# Reviewing a minibinder against an alphaproteobacterial chemotaxis protein

This site asks a binder to cover nonpolar side chains spread over strands, loops and a helix, while accommodating the charged and hydroxyl groups among them. Burying the former usually pays, but the latter need partners once they lose their water. The target is a chemotaxis protein from Alphaproteobacteria, possibly a single domain of it, and the binder is a helical miniprotein of 87 residues.

Target sequence: MILPERVLTFTLGGEGFAIDAQCVREILEVPAITRVPGAPPFADGLVNVRGAIVPLADLSVAFDLERTCPDHEDTRVIVIETLVADEPATIGILAEKVNNVIAMDGVTVEAAPPVGMKWRSDFITGIARRDGRFVILPDLARILAEHLAQSAHA

Starting binder: SKKKKKEKEKEKEILLEKVKPAMKVLKKILKKLEKGDKNVKIDFAFLLFVLSNAKKLKKFDDEDFEEYKKEFKDLIDKVFEELQKNQ

A model of the two together, with the target as the first chain:
Amino acid sequence: MILPERVLTFTLGGEGFAIDAQCVREILEVPAITRVPGAPPFADGLVNVRGAIVPLADLSVAFDLERTCPDHEDTRVIVIETLVADEPATIGILAEKVNNVIAMDGVTVEAAPPVGMKWRSDFITGIARRDGRFVILPDLARILAEHLAQSAHA
Amino acid sequence: SKKKKKEKEKEKEILLEKVKPAMKVLKKILKKLEKGDKNVKIDFAFLLFVLSNAKKLKKFDDEDFEEYKKEFKDLIDKVFEELQKNQ
Repeated sequence: MILPERVLTFTLGGEGFAIDAQCVREILEVPAITRVPGAPPFADGLVNVRGAIVPLADLSVAFDLERTCPDHEDTRVIVIETLVADEPATIGILAEKVNNVIAMDGVTVEAAPPVGMKWRSDFITGIARRDGRFVILPDLARILAEHLAQSAHA
Repeated sequence: SKKKKKEKEKEKEILLEKVKPAMKVLKKILKKLEKGDKNVKIDFAFLLFVLSNAKKLKKFDDEDFEEYKKEFKDLIDKVFEELQKNQ
């Protein structure tokens, strides 16, 4: 398992999460959200980011957490660039609150246990422990592949 | 470089073969939305496909591509606007 050098920490459903800071392009207050009819709850919104349409994903759905409320003053959109089915994609991640970028040097990271965990362990790259608290490192590629990517009908 | 030009032309052809069918689907969706059809469903995988290829199309500076860039972007924007009206 290769760990990112730096991560952006954020909150979903009261739980701490962290993602590779290198994939983060910007952090925005939530723009007006346009809902997509028939889209799954994981990703049913679109926002306009400087003229580009960006789909929103709510990781709280993947982890069976209370859904992120876009109207709360602390809610942010974390705009990331990543690969989905080997294609570059720009996606906005809803976060209950965005915290800090921290260095992963010297941080102990453990694998998610295969049994006994409330959440799917295949959605979790690892669990970091710092100062008596834990932070979940979600496997974004795995989560997005399962919830967003489907065979294209060309 | 002659080799680089040939590879770029092939890249353009592959991209257009993706974009043209996507534009046809977007036009059908737009017509339904403009008629007020409340049963329109949009495949999210299709939406990601559209947005990804729109981004790729922007990277080409050819005059030939400018017409496709404008039309594809206009279709995407119009679908987005119609969705906003649906609230």

All structures and binding outcomes here are computer predictions, and none is measured. Each round applies its swaps to the best binder so far, called the parent.

## Round 1: proline in place of Lys55

Lys55, in the binder's second helix, forms a salt bridge with target Glu81 and a hydrogen bond to target Thr90. The swap leaves the predicted stability of the complex about unchanged, and the parent stays. Proline finds no lasting partner, and binder Ser52 loses its hydrogen bond to the backbone of target Pro88. The contacts do not explain why these losses cost so little.

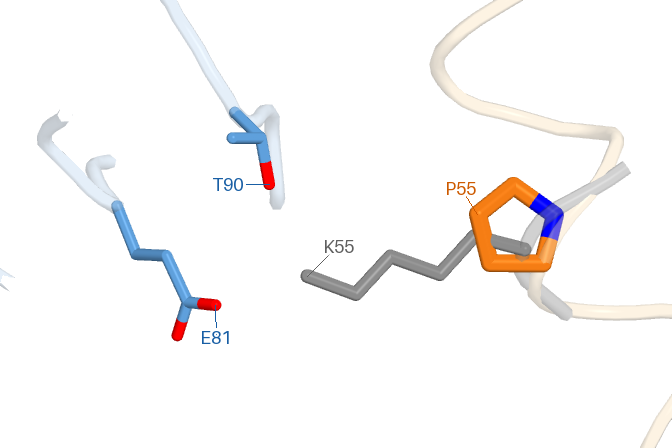
Proline in place of Lys55 near target Glu81 and Thr90, with the old side chain gray, the new one orange and target residues blue. These views use one predicted model apiece and draw its polar contacts as dashes; a bond that most other predictions lack is treated as absent in the text.

## Round 2: valine in place of Phe80

Phe80, in the binder's third helix, rests against target Thr34, Leu46, Asn48 and Ile53. The predicted verdict is a greatly improved binder, which becomes the parent. Valine keeps only Thr34 and Ile53, while binder Phe44 gains target Val36, Ala39 and Pro40. The smaller side chain probably lets the binder settle in a way the bulky ring prevents.

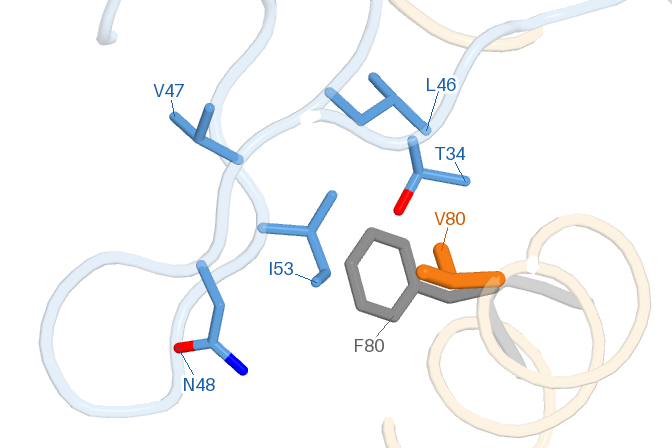
Valine in place of Phe80, with target Thr34, Leu46, Asn48 and Ile53.

## Round 3: methionine in place of Leu48, asparagine in place of Gln87

Binder Leu48 touches target Pro55 and Leu148, while the binder's terminal Gln87 lies against target Arg35 and hydrogen-bonds to its backbone. Predicted affinity stays about level with the parent's, so neither swap is kept. Both new residues preserve these contacts, and asparagine adds a bond to the backbone of target Ile33. The swaps could each be neutral, or their effects could cancel.

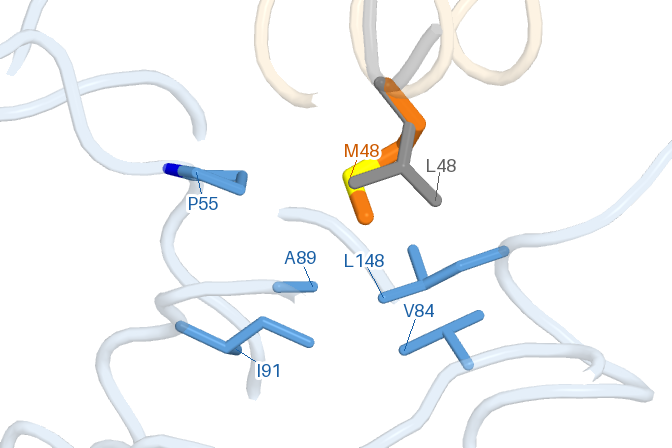
Methionine in place of Leu48, with target Pro55, Val84, Ile91 and Leu148.

## Round 4: arginine in place of Gln84

Gln84, in the binder's third helix, lies against target Thr34 and hydrogen-bonds to it. The variant shows essentially no change in computed affinity and is set aside. Arginine only grazes Thr34. Binder Lys56 gains target Pro88 as binder Phe44 loses target Leu46, which may amount to an even trade.

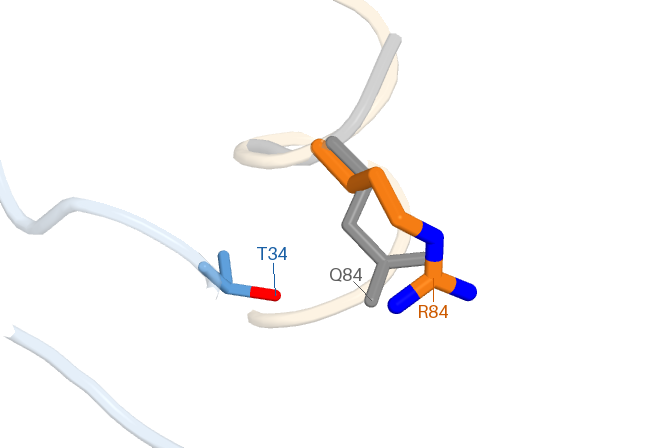
Arginine in place of Gln84 beside target Thr34.

## Round 5: tyrosine in place of Leu47, leucine in place of Lys56, alanine in place of Val80

In the parent, Leu47 touches target Val36, Lys56 pairs with target Glu87, and Val80 meets target Thr34 and Ile53. These swaps strongly destabilize the modelled complex and are dropped. The binder cannot be placed reliably, so its new contacts are unknown. Crowding by tyrosine, a missing salt bridge and poor filling by alanine are all plausible causes.

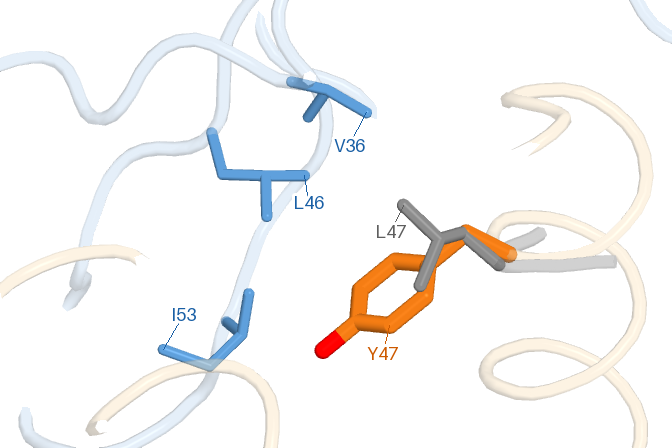
Tyrosine in place of Leu47, with target Val36, Leu46 and Ile53.

## Round 6: lysine in place of Glu17, glutamate in place of Lys28, arginine in place of Lys41

Glu17 and Lys28, in the binder's first helix, have no persistent target partners, while its loop residue Lys41 touches target Gly38. The prediction is an impaired binder, and the parent stands. Arginine still meets Gly38, and binder Lys18 gains a salt bridge with target Glu87. These contacts do not account for the decline.

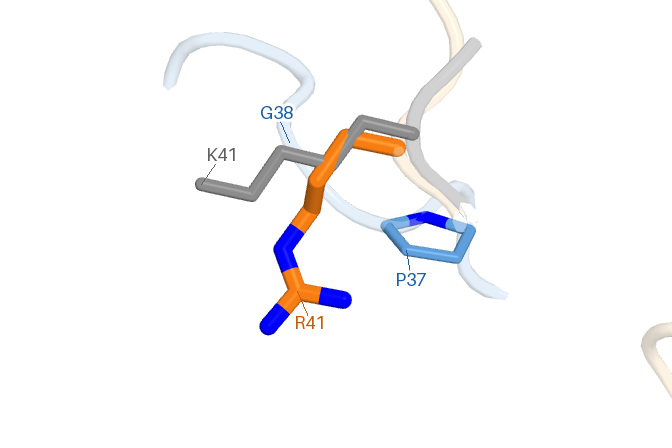
Arginine in place of Lys41 beside target Pro37 and Gly38.

## Round 7: proline in place of Lys55, arginine in place of both Leu83 and Gln87

Binder Lys55 engages target Glu81 and Thr90, close to the like charge of target Arg25. Binder Leu83 covers target Thr34 and Pro37, and binder Gln87 holds target Arg35. Expected affinity sinks far below the parent's, and the variant is discarded. No dependable binding arrangement emerges. Since the proline is tolerated alone in the starting design, suspicion falls on the arginines, particularly the one replacing a nonpolar contact at position 83.

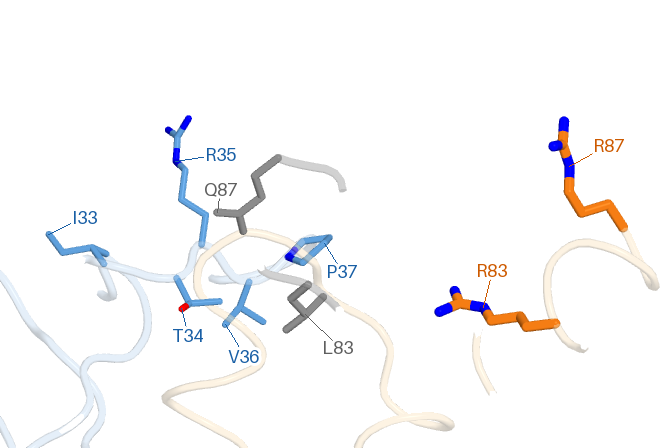
Arginines in place of Leu83 and Gln87, overlaid on the parent's pose beside target Ile33 through Pro37.

## Round 8: serine in place of Val40, leucine in place of Asp43

In the loop before the binder's second helix, Val40 brushes target Pro37, and Asp43 brushes target Ser151 and His153. The result is a large loss in predicted affinity, so the parent stays. The variant's position on the target is uncertain. Such light contacts hardly explain the loss, but the old residues may shape the loop, since aspartate often caps the start of a helix.

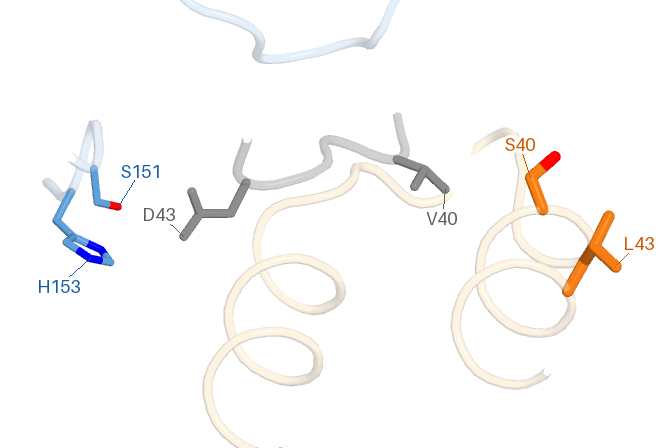
Serine in place of Val40 and leucine in place of Asp43, overlaid on the parent's pose with target Ser151 and His153.

## Round 9: isoleucine in place of Leu51, leucine in place of Gln84

Binder Leu51 spans target Ile53 and Pro55, and binder Gln84 hydrogen-bonds to target Thr34. The pair greatly destabilizes the predicted complex and is not kept. Isoleucine misses Pro55, and leucine touches Thr34 without bonding to it. Binder Ile76 also loses target Ile53, and binder Ser52 its bond to target Pro88, though binder Gln87 gains one to target Ile33. Branching nearer the backbone at position 51 may disturb helix packing, but neither swap is tested alone.

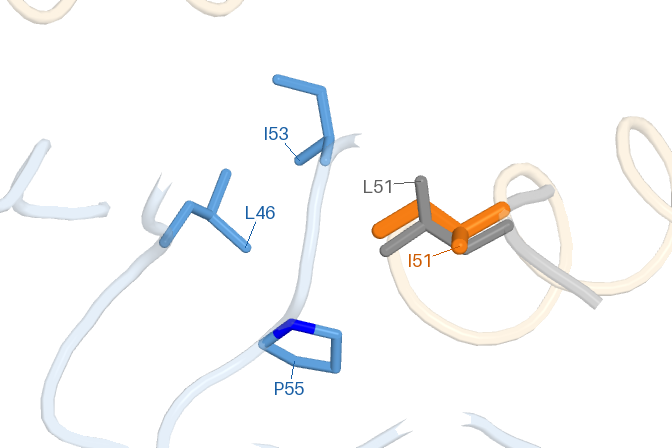
Isoleucine in place of Leu51, with target Leu46, Ile53 and Pro55.

## Round 10: asparagine in place of Gln87

Binder Gln87 leans on target Arg35 and bonds to its backbone. The modelled verdict is a weaker binder, so glutamine stays. Asparagine keeps both interactions and adds target Thr34, leaving the loss unexplained by contacts. The level result of round 3 now suggests that methionine at binder position 48 offsets a cost from this shorter amide.

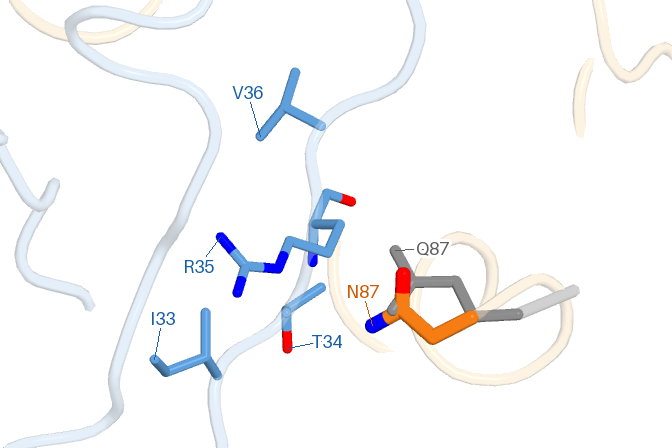
Asparagine in place of Gln87, with target Ile33, Thr34, Arg35 and Val36.

## Round 11: leucine in place of Ile42, serine in place of Val80

Binder Ile42 shares a backbone hydrogen bond with target Pro37, and binder Val80 sits on target Thr34 and Ile53. Predicted affinity falls far below the parent's, and both swaps are dropped. Leucine keeps the bond and adds target Val36, while serine loses Thr34. Binder Phe44 gives up the contacts gained in round 2. Serine may be too small or polar here, although leucine could share the blame.

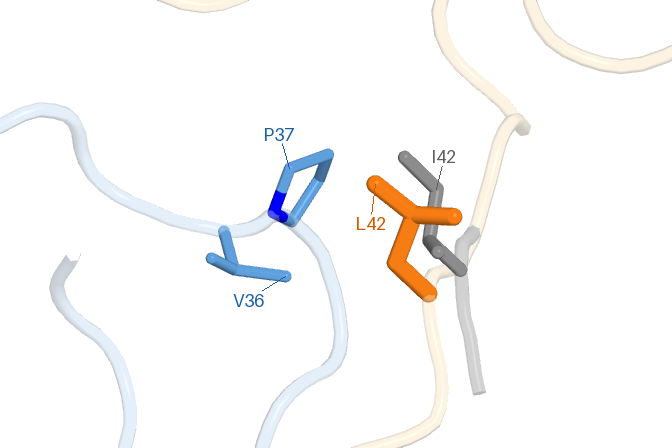
Leucine in place of Ile42 beside target Val36 and Pro37.

## Round 12: valine in place of Ala45, tyrosine in place of Ser52

On the binder's second helix, Ala45 skims target Leu148, Ala149 and Ser151, and Ser52 bonds to the backbone of target Pro88. The variant suffers a large loss in computed affinity and is set aside. Valine meets Leu148, and tyrosine lies on Pro88 without the bond. Binder Lys56 separates from target Glu87, and binder Ile76 from target Ile53, suggesting that added bulk at one or both positions displaces the helices.

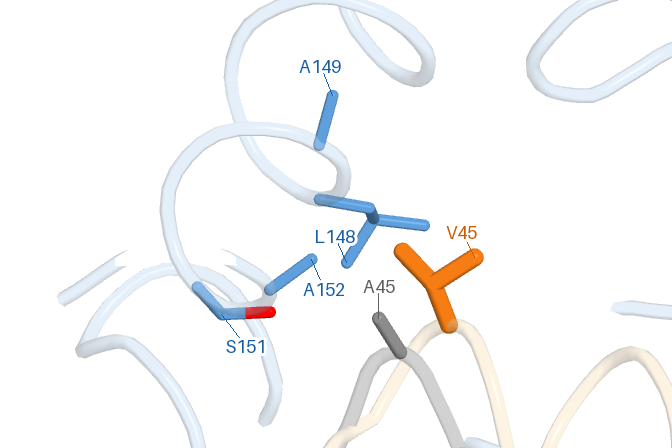
Valine in place of Ala45, with target Leu148, Ala149, Ser151 and Ala152.

## Round 13: serine in place of Ile42, asparagine in place of Lys56, alanine in place of Gln84

The parent's Ile42, Lys56 and Gln84 make polar links to target Pro37, Glu87 and Thr34, respectively. The swaps sharply destabilize the modelled complex, and none is kept. Serine loses the backbone link, asparagine trades a salt bridge for a hydrogen bond, and alanine scarcely reaches Thr34. Binder Phe44 also loses target Pro40, Pro55 and Leu148. Several anchors apparently loosen together, despite a new salt bridge from binder Lys18 to target Glu87.

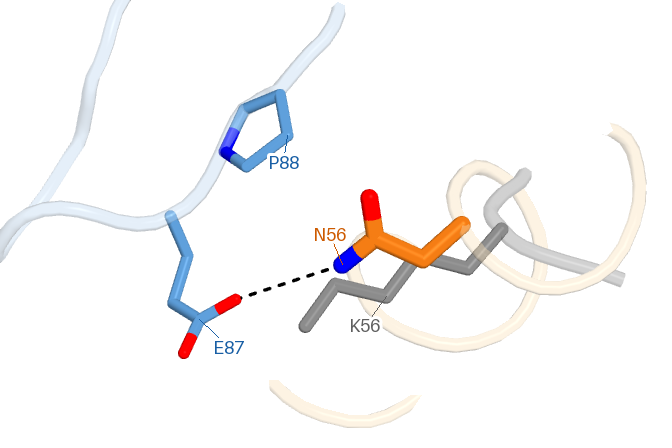
Asparagine in place of Lys56 beside target Glu87 and Pro88.

## Round 14: arginine in place of both Lys27 and Lys41, isoleucine in place of Leu47

In the parent, Lys27 has no regular target partner, Lys41 touches target Gly38, and Leu47 touches target Val36. The prediction is a roughly equivalent binder, so the parent remains. The replacements keep those contacts, as might be expected of such similar side chains. Binder Phe44 trades target Val36, Ala39 and Leu46 for target Phe42, and binder Ala45 settles on target Leu148, seemingly with little net effect.

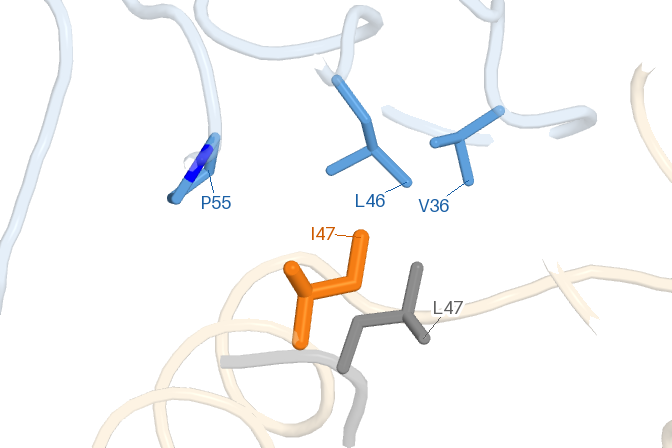
Isoleucine in place of Leu47, with target Val36, Leu46 and Pro55.

## Round 15: valine in place of Leu47, methionine in place of Leu48

Binder Leu47 contacts target Val36, and its neighbor Leu48 contacts target Pro55 and Leu148. Predicted affinity rises above the parent's, and both swaps carry forward. Valine only grazes target Val36 and Leu46, while methionine keeps the old partners and adds target Ile91. Binder Phe44 shifts from target Val36, Ala39 and Leu46 to His147 and Ser151, and the backbone of binder Ala45 bonds to that serine. Flexible methionine probably suits this nonpolar patch, in line with rounds 3 and 10, though valine may also help.

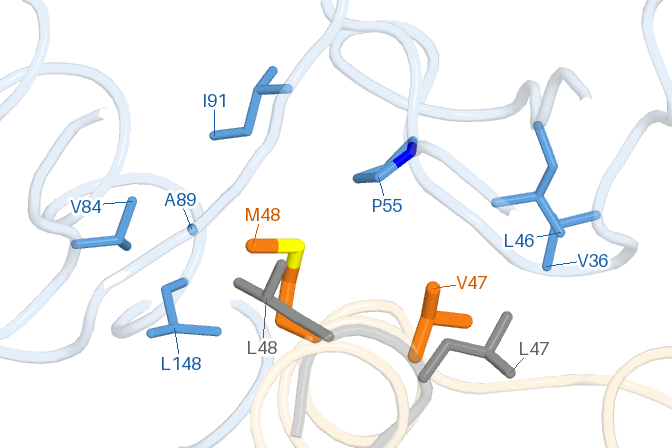
Valine in place of Leu47 and methionine in place of Leu48, with target Val36, Leu46, Pro55, Ile91 and Leu148.

## Round 16: glutamate in place of Lys38, isoleucine in place of Ser52, arginine in place of Gln84

In this parent, Lys38 makes no sustained target contact, Ser52 merely brushes target Glu87 and Pro88, and Gln84 bonds to target Thr34. The variant gains predicted affinity and becomes the parent. Isoleucine nestles against target Val84, Glu87 and Ala89, and binder Met48 also reaches that valine. Arginine lies on Thr34 and bonds to the backbone of target Ile33. The new glutamate stays unengaged, and binder Asp43 loses a bond to target Ser151. With the arginine neutral in round 4, added nonpolar burial at position 52 is a likely contributor, but it is never isolated.

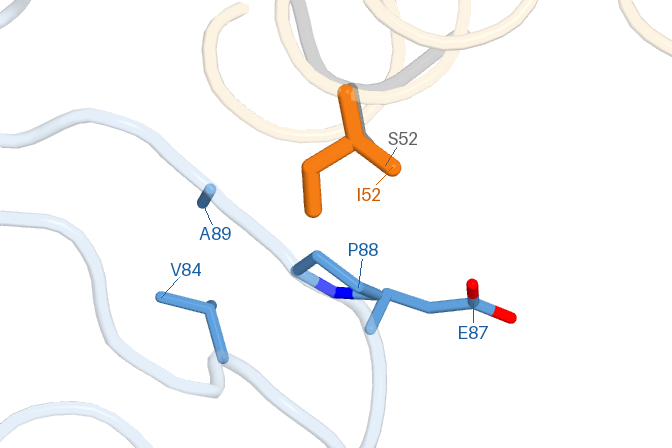
Isoleucine in place of Ser52, with target Val84, Glu87, Pro88 and Ala89.

## The resulting design and what the target wants

The round 16 variant is the best overall, with far better predicted binding than the start. It carries Glu38, Val47, Met48, Ile52, Val80 and Arg84.

Final binder: SKKKKKEKEKEKEILLEKVKPAMKVLKKILKKLEKGDENVKIDFAFVMFVLINAKKLKKFDDEDFEEYKKEFKDLIDKVVEELRKNQ

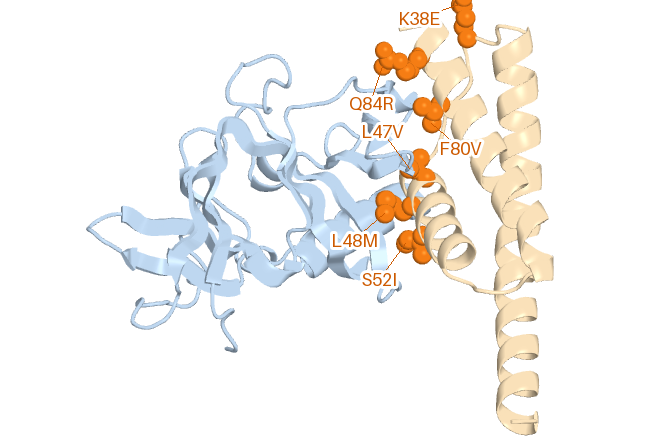
The final complex, with the target pale blue, the binder pale orange and side chains that differ from the start as orange spheres.

The predictions favor a nonpolar face on the binder's second helix. Aromatic Phe44 lies between the target's Pro40 loop and Leu148 helix, flexible Met48 reaches target Ile91, Leu51 covers target Ile53 and Pro55, and Ile52 extends the face to target Val84 and Ala89. On the third helix, the clearest single lesson is a compact nonpolar residue at position 80, facing target Thr34 and Ile53.

Around this core, the favored designs retain the backbone bond from binder Ile42 to target Pro37, the salt bridge from binder Lys56 to target Glu87, and glutamine at binder position 87. The salt bridge from binder Lys55 appears dispensable, at least in the starting design, and binder position 84 accepts glutamine or arginine.

In the binder, the predictions disfavor phenylalanine at 80 and asparagine at 87. Combined swaps give less certain warnings against alanine or serine at 80, isoleucine at 51, arginine at 83, valine at 45 with tyrosine at 52, and replacing Val40 and Asp43 together, however lightly those loop residues touch the target.